Interviewer: A tryptophan lies amid the helices, strands and loops of this site on a macro domain-containing protein from Acinetobacter. The binder is a nanobody, numbered sequentially rather than by an antibody scheme.

The target is: MYRYHNEEKVTALPNDQIFVFGSNLAGNHYRGAAKTALENFGAMQGVGRGWSGQSFAIPTKNEHDQAMPLHQIQHYIDDFKIYTRNHAKLTYFVTGVGCGSTGFHLQDIAPLFKGISENVILPSRFKQFLEQ

The starting nanobody is: QVQLQESGGGLVQAGGSLRLSCTTSGLTGEYLRMSWFRQAPGEEREFVGAIDRLLGYTDYADSVKGRFTISRDNAKNTFYLQMNSLKTEDTAVYYCAASALDPNRPAFGIPYWGQGTQVTVSS

Structure prediction before any mutation:
Amino acid sequence: MYRYHNEEKVTALPNDQIFVFGSNLAGNHYRGAAKTALENFGAMQGVGRGWSGQSFAIPTKNEHDQAMPLHQIQHYIDDFKIYTRNHAKLTYFVTGVGCGSTGFHLQDIAPLFKGISENVILPSRFKQFLEQ
Amino acid sequence: QVQLQESGGGLVQAGGSLRLSCTTSGLTGEYLRMSWFRQAPGEEREFVGAIDRLLGYTDYADSVKGRFTISRDNAKNTFYLQMNSLKTEDTAVYYCAASALDPNRPAFGIPYWGQGTQVTVSS
């Protein structure tokens, strides 16, 4: 059983929660959840993947802001899974990674999160595509 | 307690190279990121680059990409900044920083800072 949230525009989280957002590899955080992460959660321009402040970037676009193939995105989501398992005291608040301006459908993105650890809160929109 | 100490700074001619070291003590599994910053007189502290502890990701400011490389030697608890093709605008005090988890503070990743090491690039 996975954990879910219904929030769409979050600008603050409890101190033990990490804002997880979709990025491009160049770390150009200029719109959507990436802009929110930059403004509110300590994301940094130029940092397109991994932890920064109270945020974690999962790349869905390459350094030219073009959507990456799902198998590349899966690689970064698998890295995120490793990160969450190694930091069990934190909670990870996952946005609709890849489903905004990058344009992926939920049925393509949500299954990539199968096997995520219990300290991760996923968008409730993912539920129908994660639970067998 | 966490301590960071930079070394390897000095005077170098433009086009030259230097390697800075940051030796750490007291860091445990709670540190998440090692970073290099620099500050020229009268300017704000500027991000240079970082390496992620767990995943090994490296990130660099555009101004240093292709010229600077961050690496680490876990056996020596040391992080390095290899600076090649140095320019006069690289003149600054260079600081290493470690971002650590502290759930009792409002800002995650509160950095521990070294004392800094001067790099001077002459023409």
């Amino acid at each position: 059983m996975y954990r879910y949230h219904n929030e769409e525009k979050v600008t603050a989280l409890p101190n033990d929660q990490i804002f997880v957002f979709g990025s491009n590899l160049a770390g150009n955080h200029y719109r959507g959840a990436a802009k929110t992460a930059l403004e509110n959660f300590g994301a940094m321009q130029g940092v397109g993947r991994g932890w920064s402040g109270q945020s974690f970037a999962i790349p869905t676009k390459n350094e030219h802001d073009q959507a990456m193939p799902l198998h590349q995105i899966q690689h970064y989501i698998d890295d995120f899974k490793i990160y969450t398992r190694n930091h069990a005291k934190l909670t990870y608040f996952v946005t609709g990674v890849g489903c905004g301006s990058t344009g992926f459908h939920l049925q393509d993105i949500a299954p990539l999160f199968k096997g995520i650890s219990e300290n991760v809160i996923l968008p409730s929109r993912f539920k129908q595509f994660l639970e067998q | 307690q966490v301590q960071l100490q930079e070394s390897g700074g000095g005077l170098v001619q433009a086009g030259g190279s230097l390697r800075l070291s940051c030796t750490t003590s007291g860091l445990t599994g709670e540190y998440l990121r090692m970073s290099w910053f620099r500050q020229a007189p009268g300017e704000e502290r500027e991000f240079v680059g970082a390496i992620d502890r767990l995943l090994g990701y490296t990130d660099y400011a555009d101004s240093v990409k292709g010229r600077f490389t961050i690496s680490r030697d876990n056996a020596k608890n040391t992080f390095y900044l290899q600076m090649n093709s140095l320019k006069t605008e690289d003149t600054a005090v260079y600081y290493c920083a470690a971002s650590a988890l502290d759930p009792n503070r409002p800002a995650f990743g509160i950095p521990y800072w070294g004392q800094g090491t001067q790099v001077t690039v002459s023409s």

How do they meet?

Designer: Target W51 touches binder L32 and R33 in CDR1 and S99 in CDR3, while CDR2 lies against the target helix bearing D79, I82 and Y83. Every structure here, and every judgment of binding, is computed rather than measured. Each design is compared with the incumbent, the best so far.

Interviewer: Take D52Y and L54I in CDR2, with F108N in CDR3. D52 grazes target W51, L54 rests on target I82, Y83 and N86, and F108 meets target N15 and Q54. Is binding tighter, looser or the same?

Designer: Far looser, by prediction. No reliable pose emerges, so contacts cannot tell us which replacement is responsible.

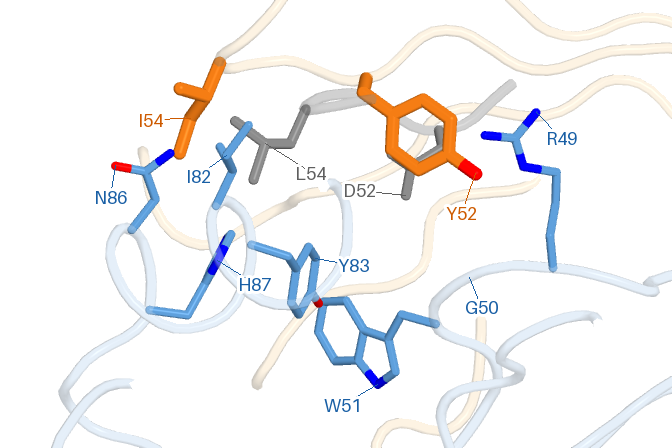
Binder replacements L54I and D52Y appear near target W51, I82, Y83 and N86, with old side chains gray, new ones orange and target residues blue. Each close-up shows one of several predicted models, with close polar atoms joined by dashes; the discussion ignores those that don't recur across predictions.

Interviewer: Consider T58H in CDR2, with P103T, P106L and F108S in CDR3. T58 brushes target R49, both prolines brush target N15, and F108 lies against target N15 and Q54. Better, worse or a tie?

Designer: Much worse in the prediction, with no dependable placement. Losing the prolines may loosen the loop, and serine cannot replace a ring's surface, but neither effect is isolated.

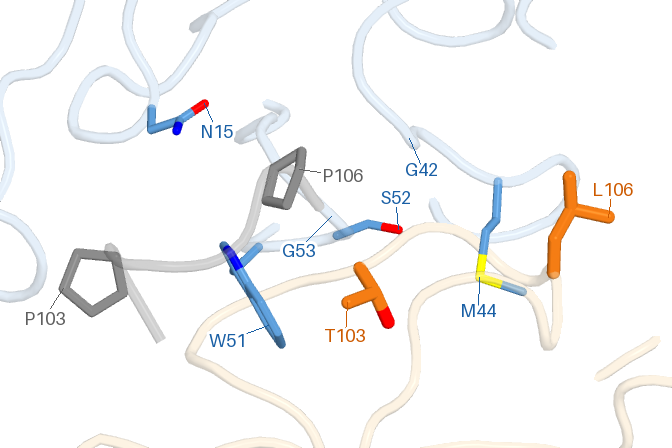
P103T and P106L are overlaid on the earlier pose near target N15, W51 and G53.

Interviewer: What happens to binding with L32Y alone? That CDR1 leucine touches target W51 and H87.

Designer: It is predicted to deteriorate sharply. The model cannot settle on a complex, perhaps because tyrosine is too bulky for the space beside target W51.

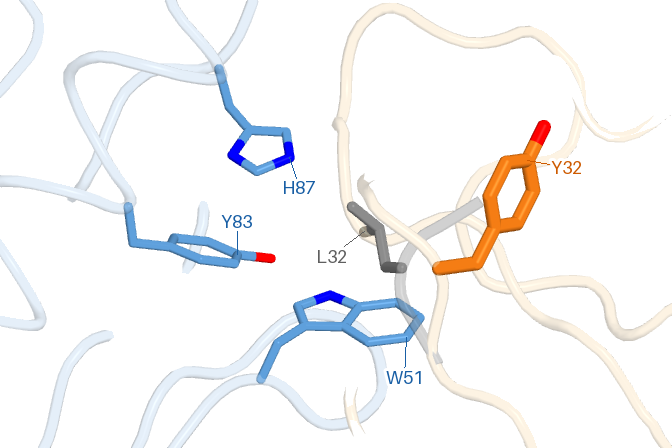
L32Y is overlaid on the earlier pose beside target W51, Y83 and H87.

Interviewer: Now combine L32K, L55M, S99R and P106I. L32 and S99 touch target W51, L55 in CDR2 meets target D79, and P106 skims target N15. Does this raise, lower or preserve binding?

Designer: It greatly lowers predicted binding and leaves the pose uncertain. Two long, charged side chains may crowd target W51, though the other replacements could contribute.

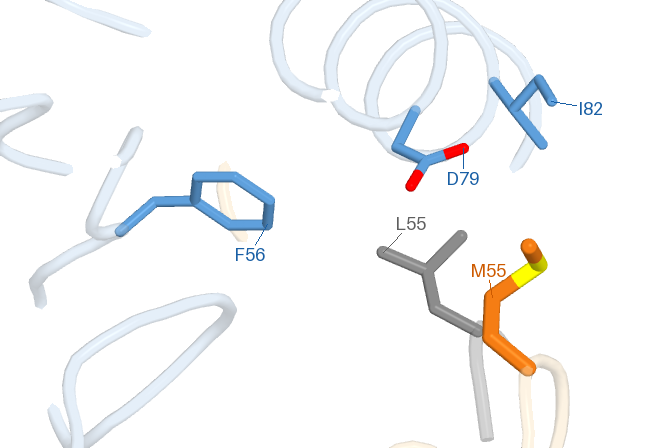
L55M is overlaid on the earlier pose near target F56, D79 and I82.

Interviewer: F108W enlarges the ring lying against target N15 and Q54. Is its effect on affinity enhancing, neutral or detrimental?

Designer: Enhancing, as modelled, and this becomes the incumbent. Tryptophan keeps both contacts and adds a hydrogen bond to the backbone of target N15. Its ring NH, which phenylalanine lacks, plausibly explains the gain, although contacts also shift elsewhere: binder W113 takes over from binder F47 against target M44.

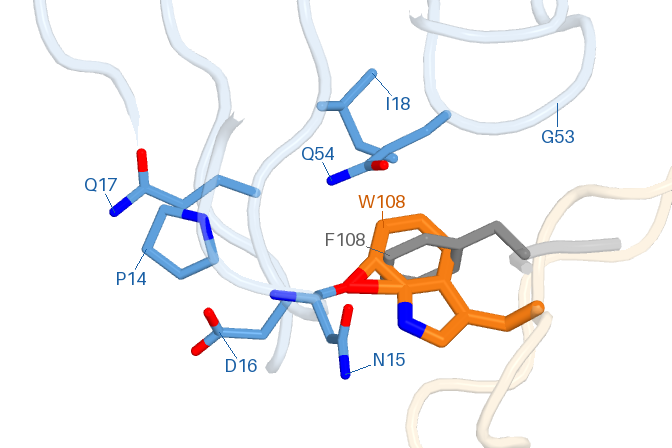
F108W is shown with target N15, G53 and Q54.

Interviewer: With W108 in place, give a verdict on L101R. This CDR3 leucine contacts target W51, H87 and L90.

Designer: Predicted binding is far looser, and no convincing pose remains. In this setting, a charged group may be a poor substitute for leucine against a largely nonpolar patch.

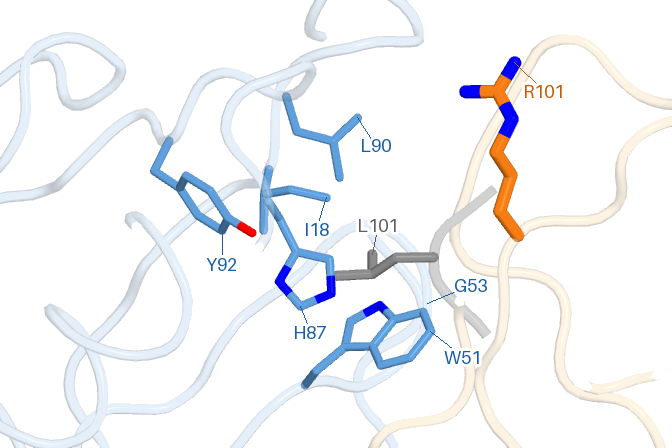
L101R is overlaid on the earlier pose near target W51, H87 and L90.

Interviewer: How would you tag Y31F, S99I and W108Y together: better, worse or tied? Y31 in CDR1 grazes target W51, S99 rests against it, and W108 holds target N15 and Q54.

Designer: Far better by prediction, so all three carry forward. F31 has no lasting target contact, I99 only brushes target M44 and W51, and Y108 lies against target G53 and Q54. Binder A107 gains contact with target D16 and I18, and binder D62 with target E63. CDR3 may be seated more favorably, but the replaced residues' own contacts hardly explain so large a gain.

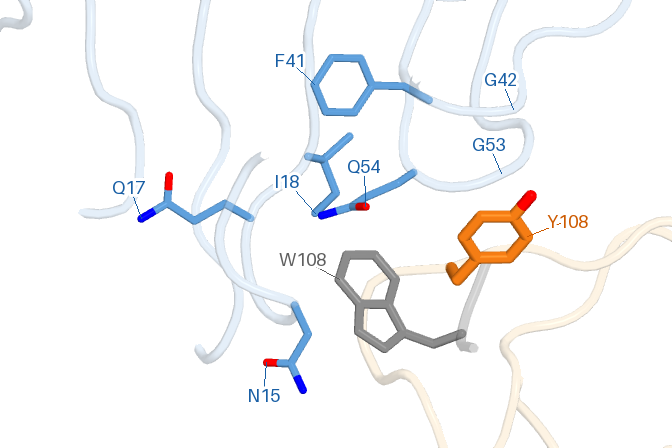
W108Y is shown with target N15, I18, G53 and Q54.

Interviewer: What happens when that incumbent carries L32S, plus G109H and P111V in CDR3? L32 touches target W51, G109 shares a backbone hydrogen bond with target G53, and P111 meets target M44.

Designer: Binding is expected to deteriorate greatly. H109 keeps the backbone bond and reaches target W51, and V111 still meets target M44. However, S32 only skims target W51 and Y83, and binder L101 loses its hold on W51. Poorer nonpolar cover of that tryptophan is a possible cause.

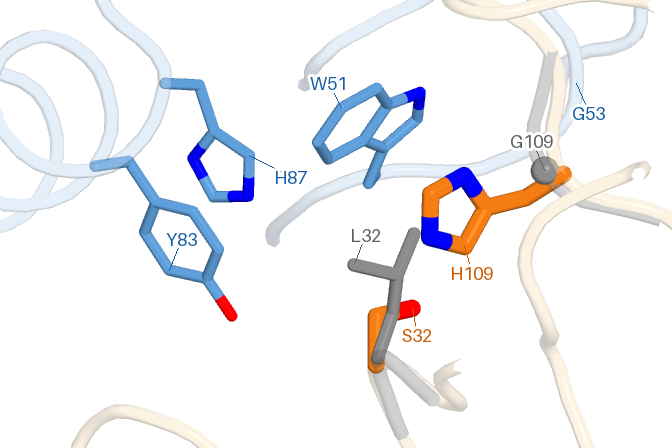
G109H and L32S are shown with target W51, G53 and Y83.

Interviewer: Take Y57R and D59F in CDR2, with L101R and G109A. Y57 leans on target R49, D59 forms a salt bridge with it, L101 touches target W51, and G109 bonds to target G53. Is binding raised, lowered or preserved?

Designer: Raised, in the prediction, and all four enter the incumbent. R57 forms a salt bridge with target D79, while F59 lies against target R49. A109 keeps the backbone bond and adds contact with target W51 and S52. R101 also rests on W51, so a replacement that was harmful alone is accommodated in this changed setting. The new charge pair and alanine's methyl group may both help, but the credit cannot be divided.

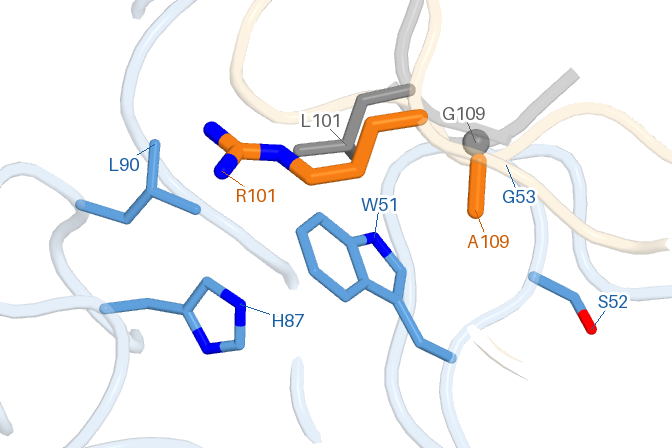
G109A and L101R are shown with target W51, S52, G53 and H87.

Interviewer: Classify L55I, where the leucine now touches target D79, I82 and Y83. Enhancing, neutral or detrimental?

Designer: About neutral for computed affinity, so the incumbent keeps leucine. Isoleucine retains target D79 and Y83 but loses I82, while binder F59 gains target Y76. A similar nonpolar side chain seems to serve about as well.

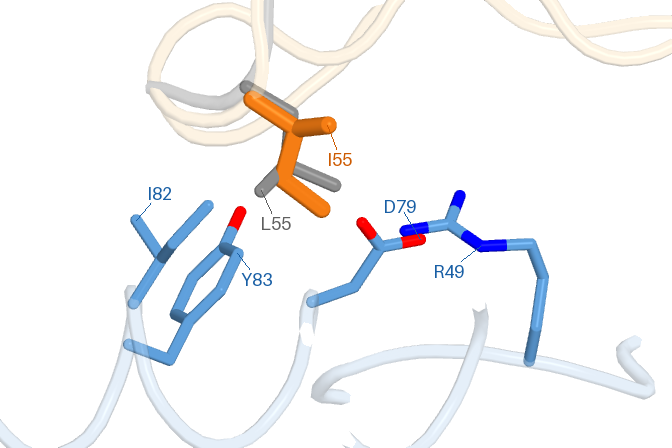
L55I is shown with target D79, I82 and Y83.

Interviewer: L32W puts a tryptophan where leucine meets target W51. Tighter, looser or the same?

Designer: Much looser, as modelled. W32 finds no stable target contact. Binder E30 loses its hydrogen bond to target H87, and binder D62 its bond to target E63, although binder Y108 gains one to target Q54. The large ring probably cannot fit where leucine does.

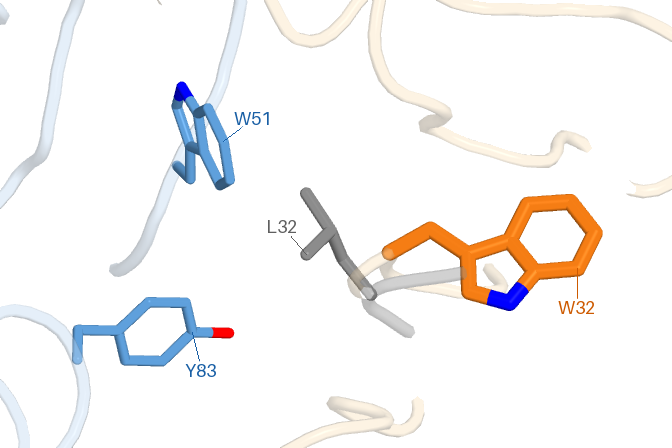
L32W is shown with target W51 and Y83.

Interviewer: Tag L55H, A107D and A109T as better, worse or tied. L55 lies on the target helix. A107 in CDR3 touches target D16 and I18 and bonds through its backbone to W51, while A109 meets target W51, S52 and G53.

Designer: Far worse by prediction, without a trustworthy pose. Aspartate could be repelled by target D16, and branched threonine could crowd target W51, but these are inferences from the incumbent's structure.

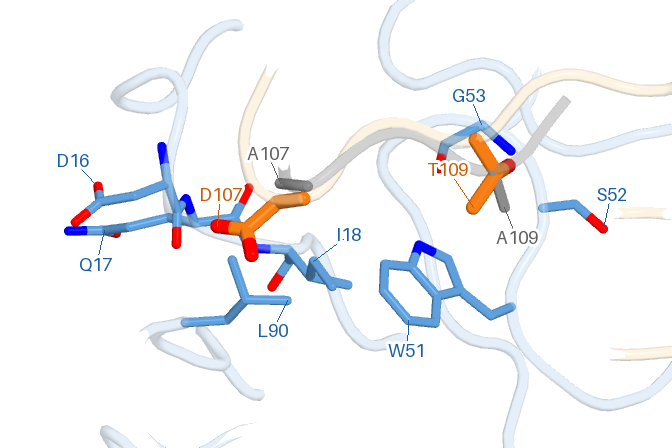
A107D and A109T are overlaid on the earlier pose near target D16, I18, W51 and S52.

Interviewer: What happens with A50K? This CDR2 alanine has no consistent contact with the target.

Designer: Predicted binding deteriorates. Lysine reaches target R49, bringing two positive charges together, and their repulsion probably outweighs the added contact.

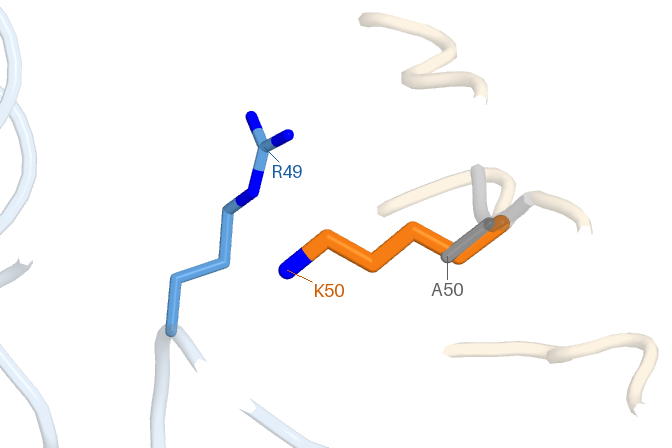
A50K is shown with target R49.

Interviewer: R101L, Y108F and A109G restore three starting residues. R101 touches target W51, Y108 meets target G53 and Q54, and A109 contacts target W51, S52 and G53. Does this raise, lower or preserve binding?

Designer: It lowers computed binding. L101 still touches target W51, but F108 keeps only target Q54, and G109 only its backbone bond to target G53. Binder E30 also lets go of target H87. Removing the hydroxyl and methyl groups may loosen the fit along the target loop, though neither is tested alone.

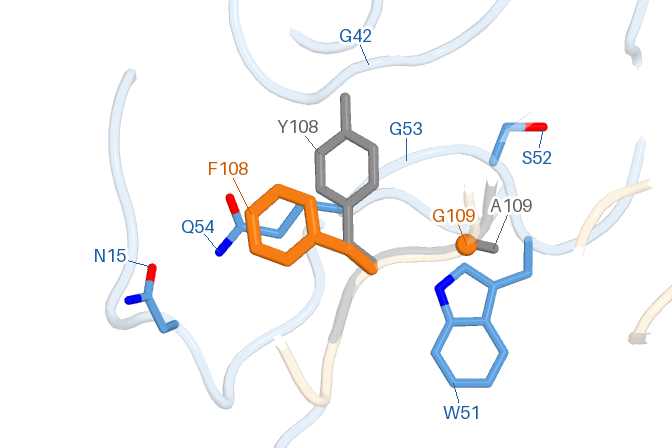
Y108F and A109G are shown with target W51, S52, G53 and Q54.

Interviewer: How do you classify L32Y, R101K and Y108G? L32 and R101 both touch target W51, and Y108 covers target G53 and Q54.

Designer: Strongly detrimental to predicted affinity. Y32 does contact target W51, but K101 has no steady partner and G108 merely grazes target W51 and G53. Lost CDR3 packing is a likely contributor, and L32Y is already unfavorable by itself in the starting design.

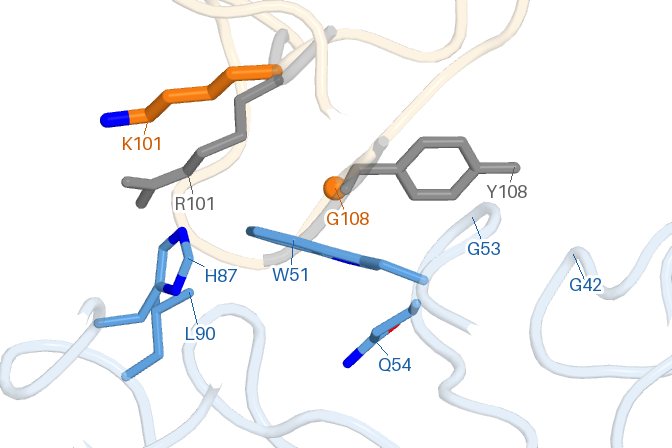
Y108G and R101K are shown with target W51, G53, Q54 and H87.

Interviewer: Give a verdict on L32F, L55I, P106H and Y108K. L32 meets target W51, L55 the target helix, and Y108 target G53 and Q54, while P106 brushes target N15, W51 and L90.

Designer: Binding is expected to be far looser, and the model finds no secure placement. L55I is about neutral alone, so suspicion falls on the other three replacements.

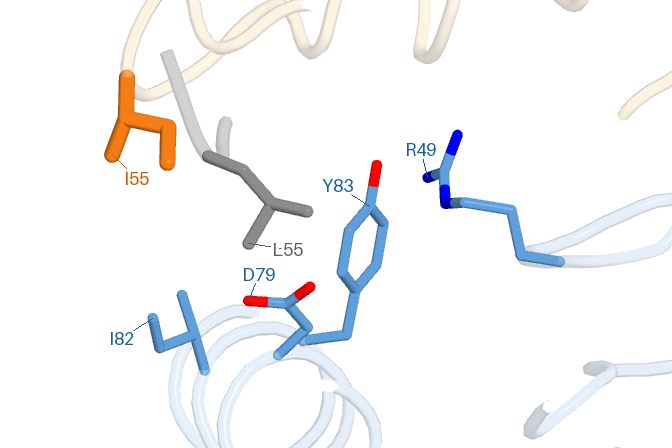
L55I is overlaid on the earlier pose near target D79, I82 and Y83.

Interviewer: Which design is best overall?

Designer: The incumbent, carrying Y31F, Y57R, D59F, S99I, L101R, F108Y and G109A. It is predicted to bind far better than the start, with a confidently modelled interface.

Its sequence is: QVQLQESGGGLVQAGGSLRLSCTTSGLTGEFLRMSWFRQAPGEEREFVGAIDRLLGRTFYADSVKGRFTISRDNAKNTFYLQMNSLKTEDTAVYYCAAIARDPNRPAYAIPYWGQGTQVTVSS

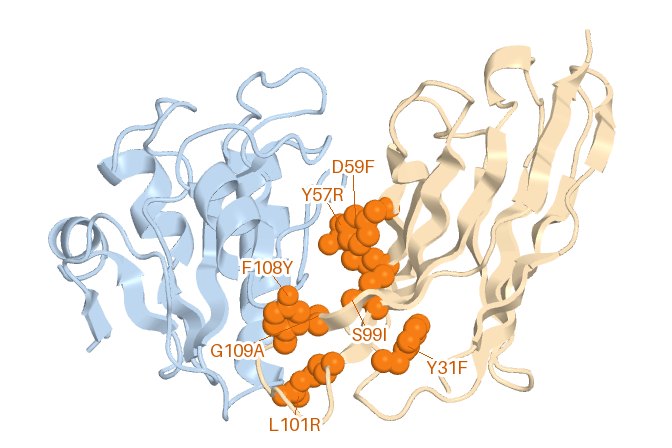
The whole final complex shows the target in pale blue and the binder in pale orange, with side chains that differ from the start as orange spheres.

Interviewer: What does this target want from a binder?

Designer: The predictions favor a close fit around target W51, supplied by binder L32, R101 and A109, with hydrogen bonds from binder R33 and the backbone of A107. Leucine is preferred at binder position 32: tyrosine and tryptophan each fare badly alone, as does every combination that replaces it. Arginine at 101 depends on its surroundings.

Along target G53 and Q54, they favor an aromatic residue at binder position 108, flanked by small alanines. Tryptophan beats phenylalanine there, and tyrosine belongs to the best combination. Against the target helix, the favored design has nonpolar binder L54 and L55, with isoleucine tolerated at 55, and binder R57 pairing with target D79. Target R49 is met by the binder's acidic D52 and aromatic F59.

The predictions discourage lysine at binder position 50, beside target R49. Less certainly, because these replacements come in groups, they also discourage removing the ring at 108, placing an acid at 107, or going larger than alanine at 109.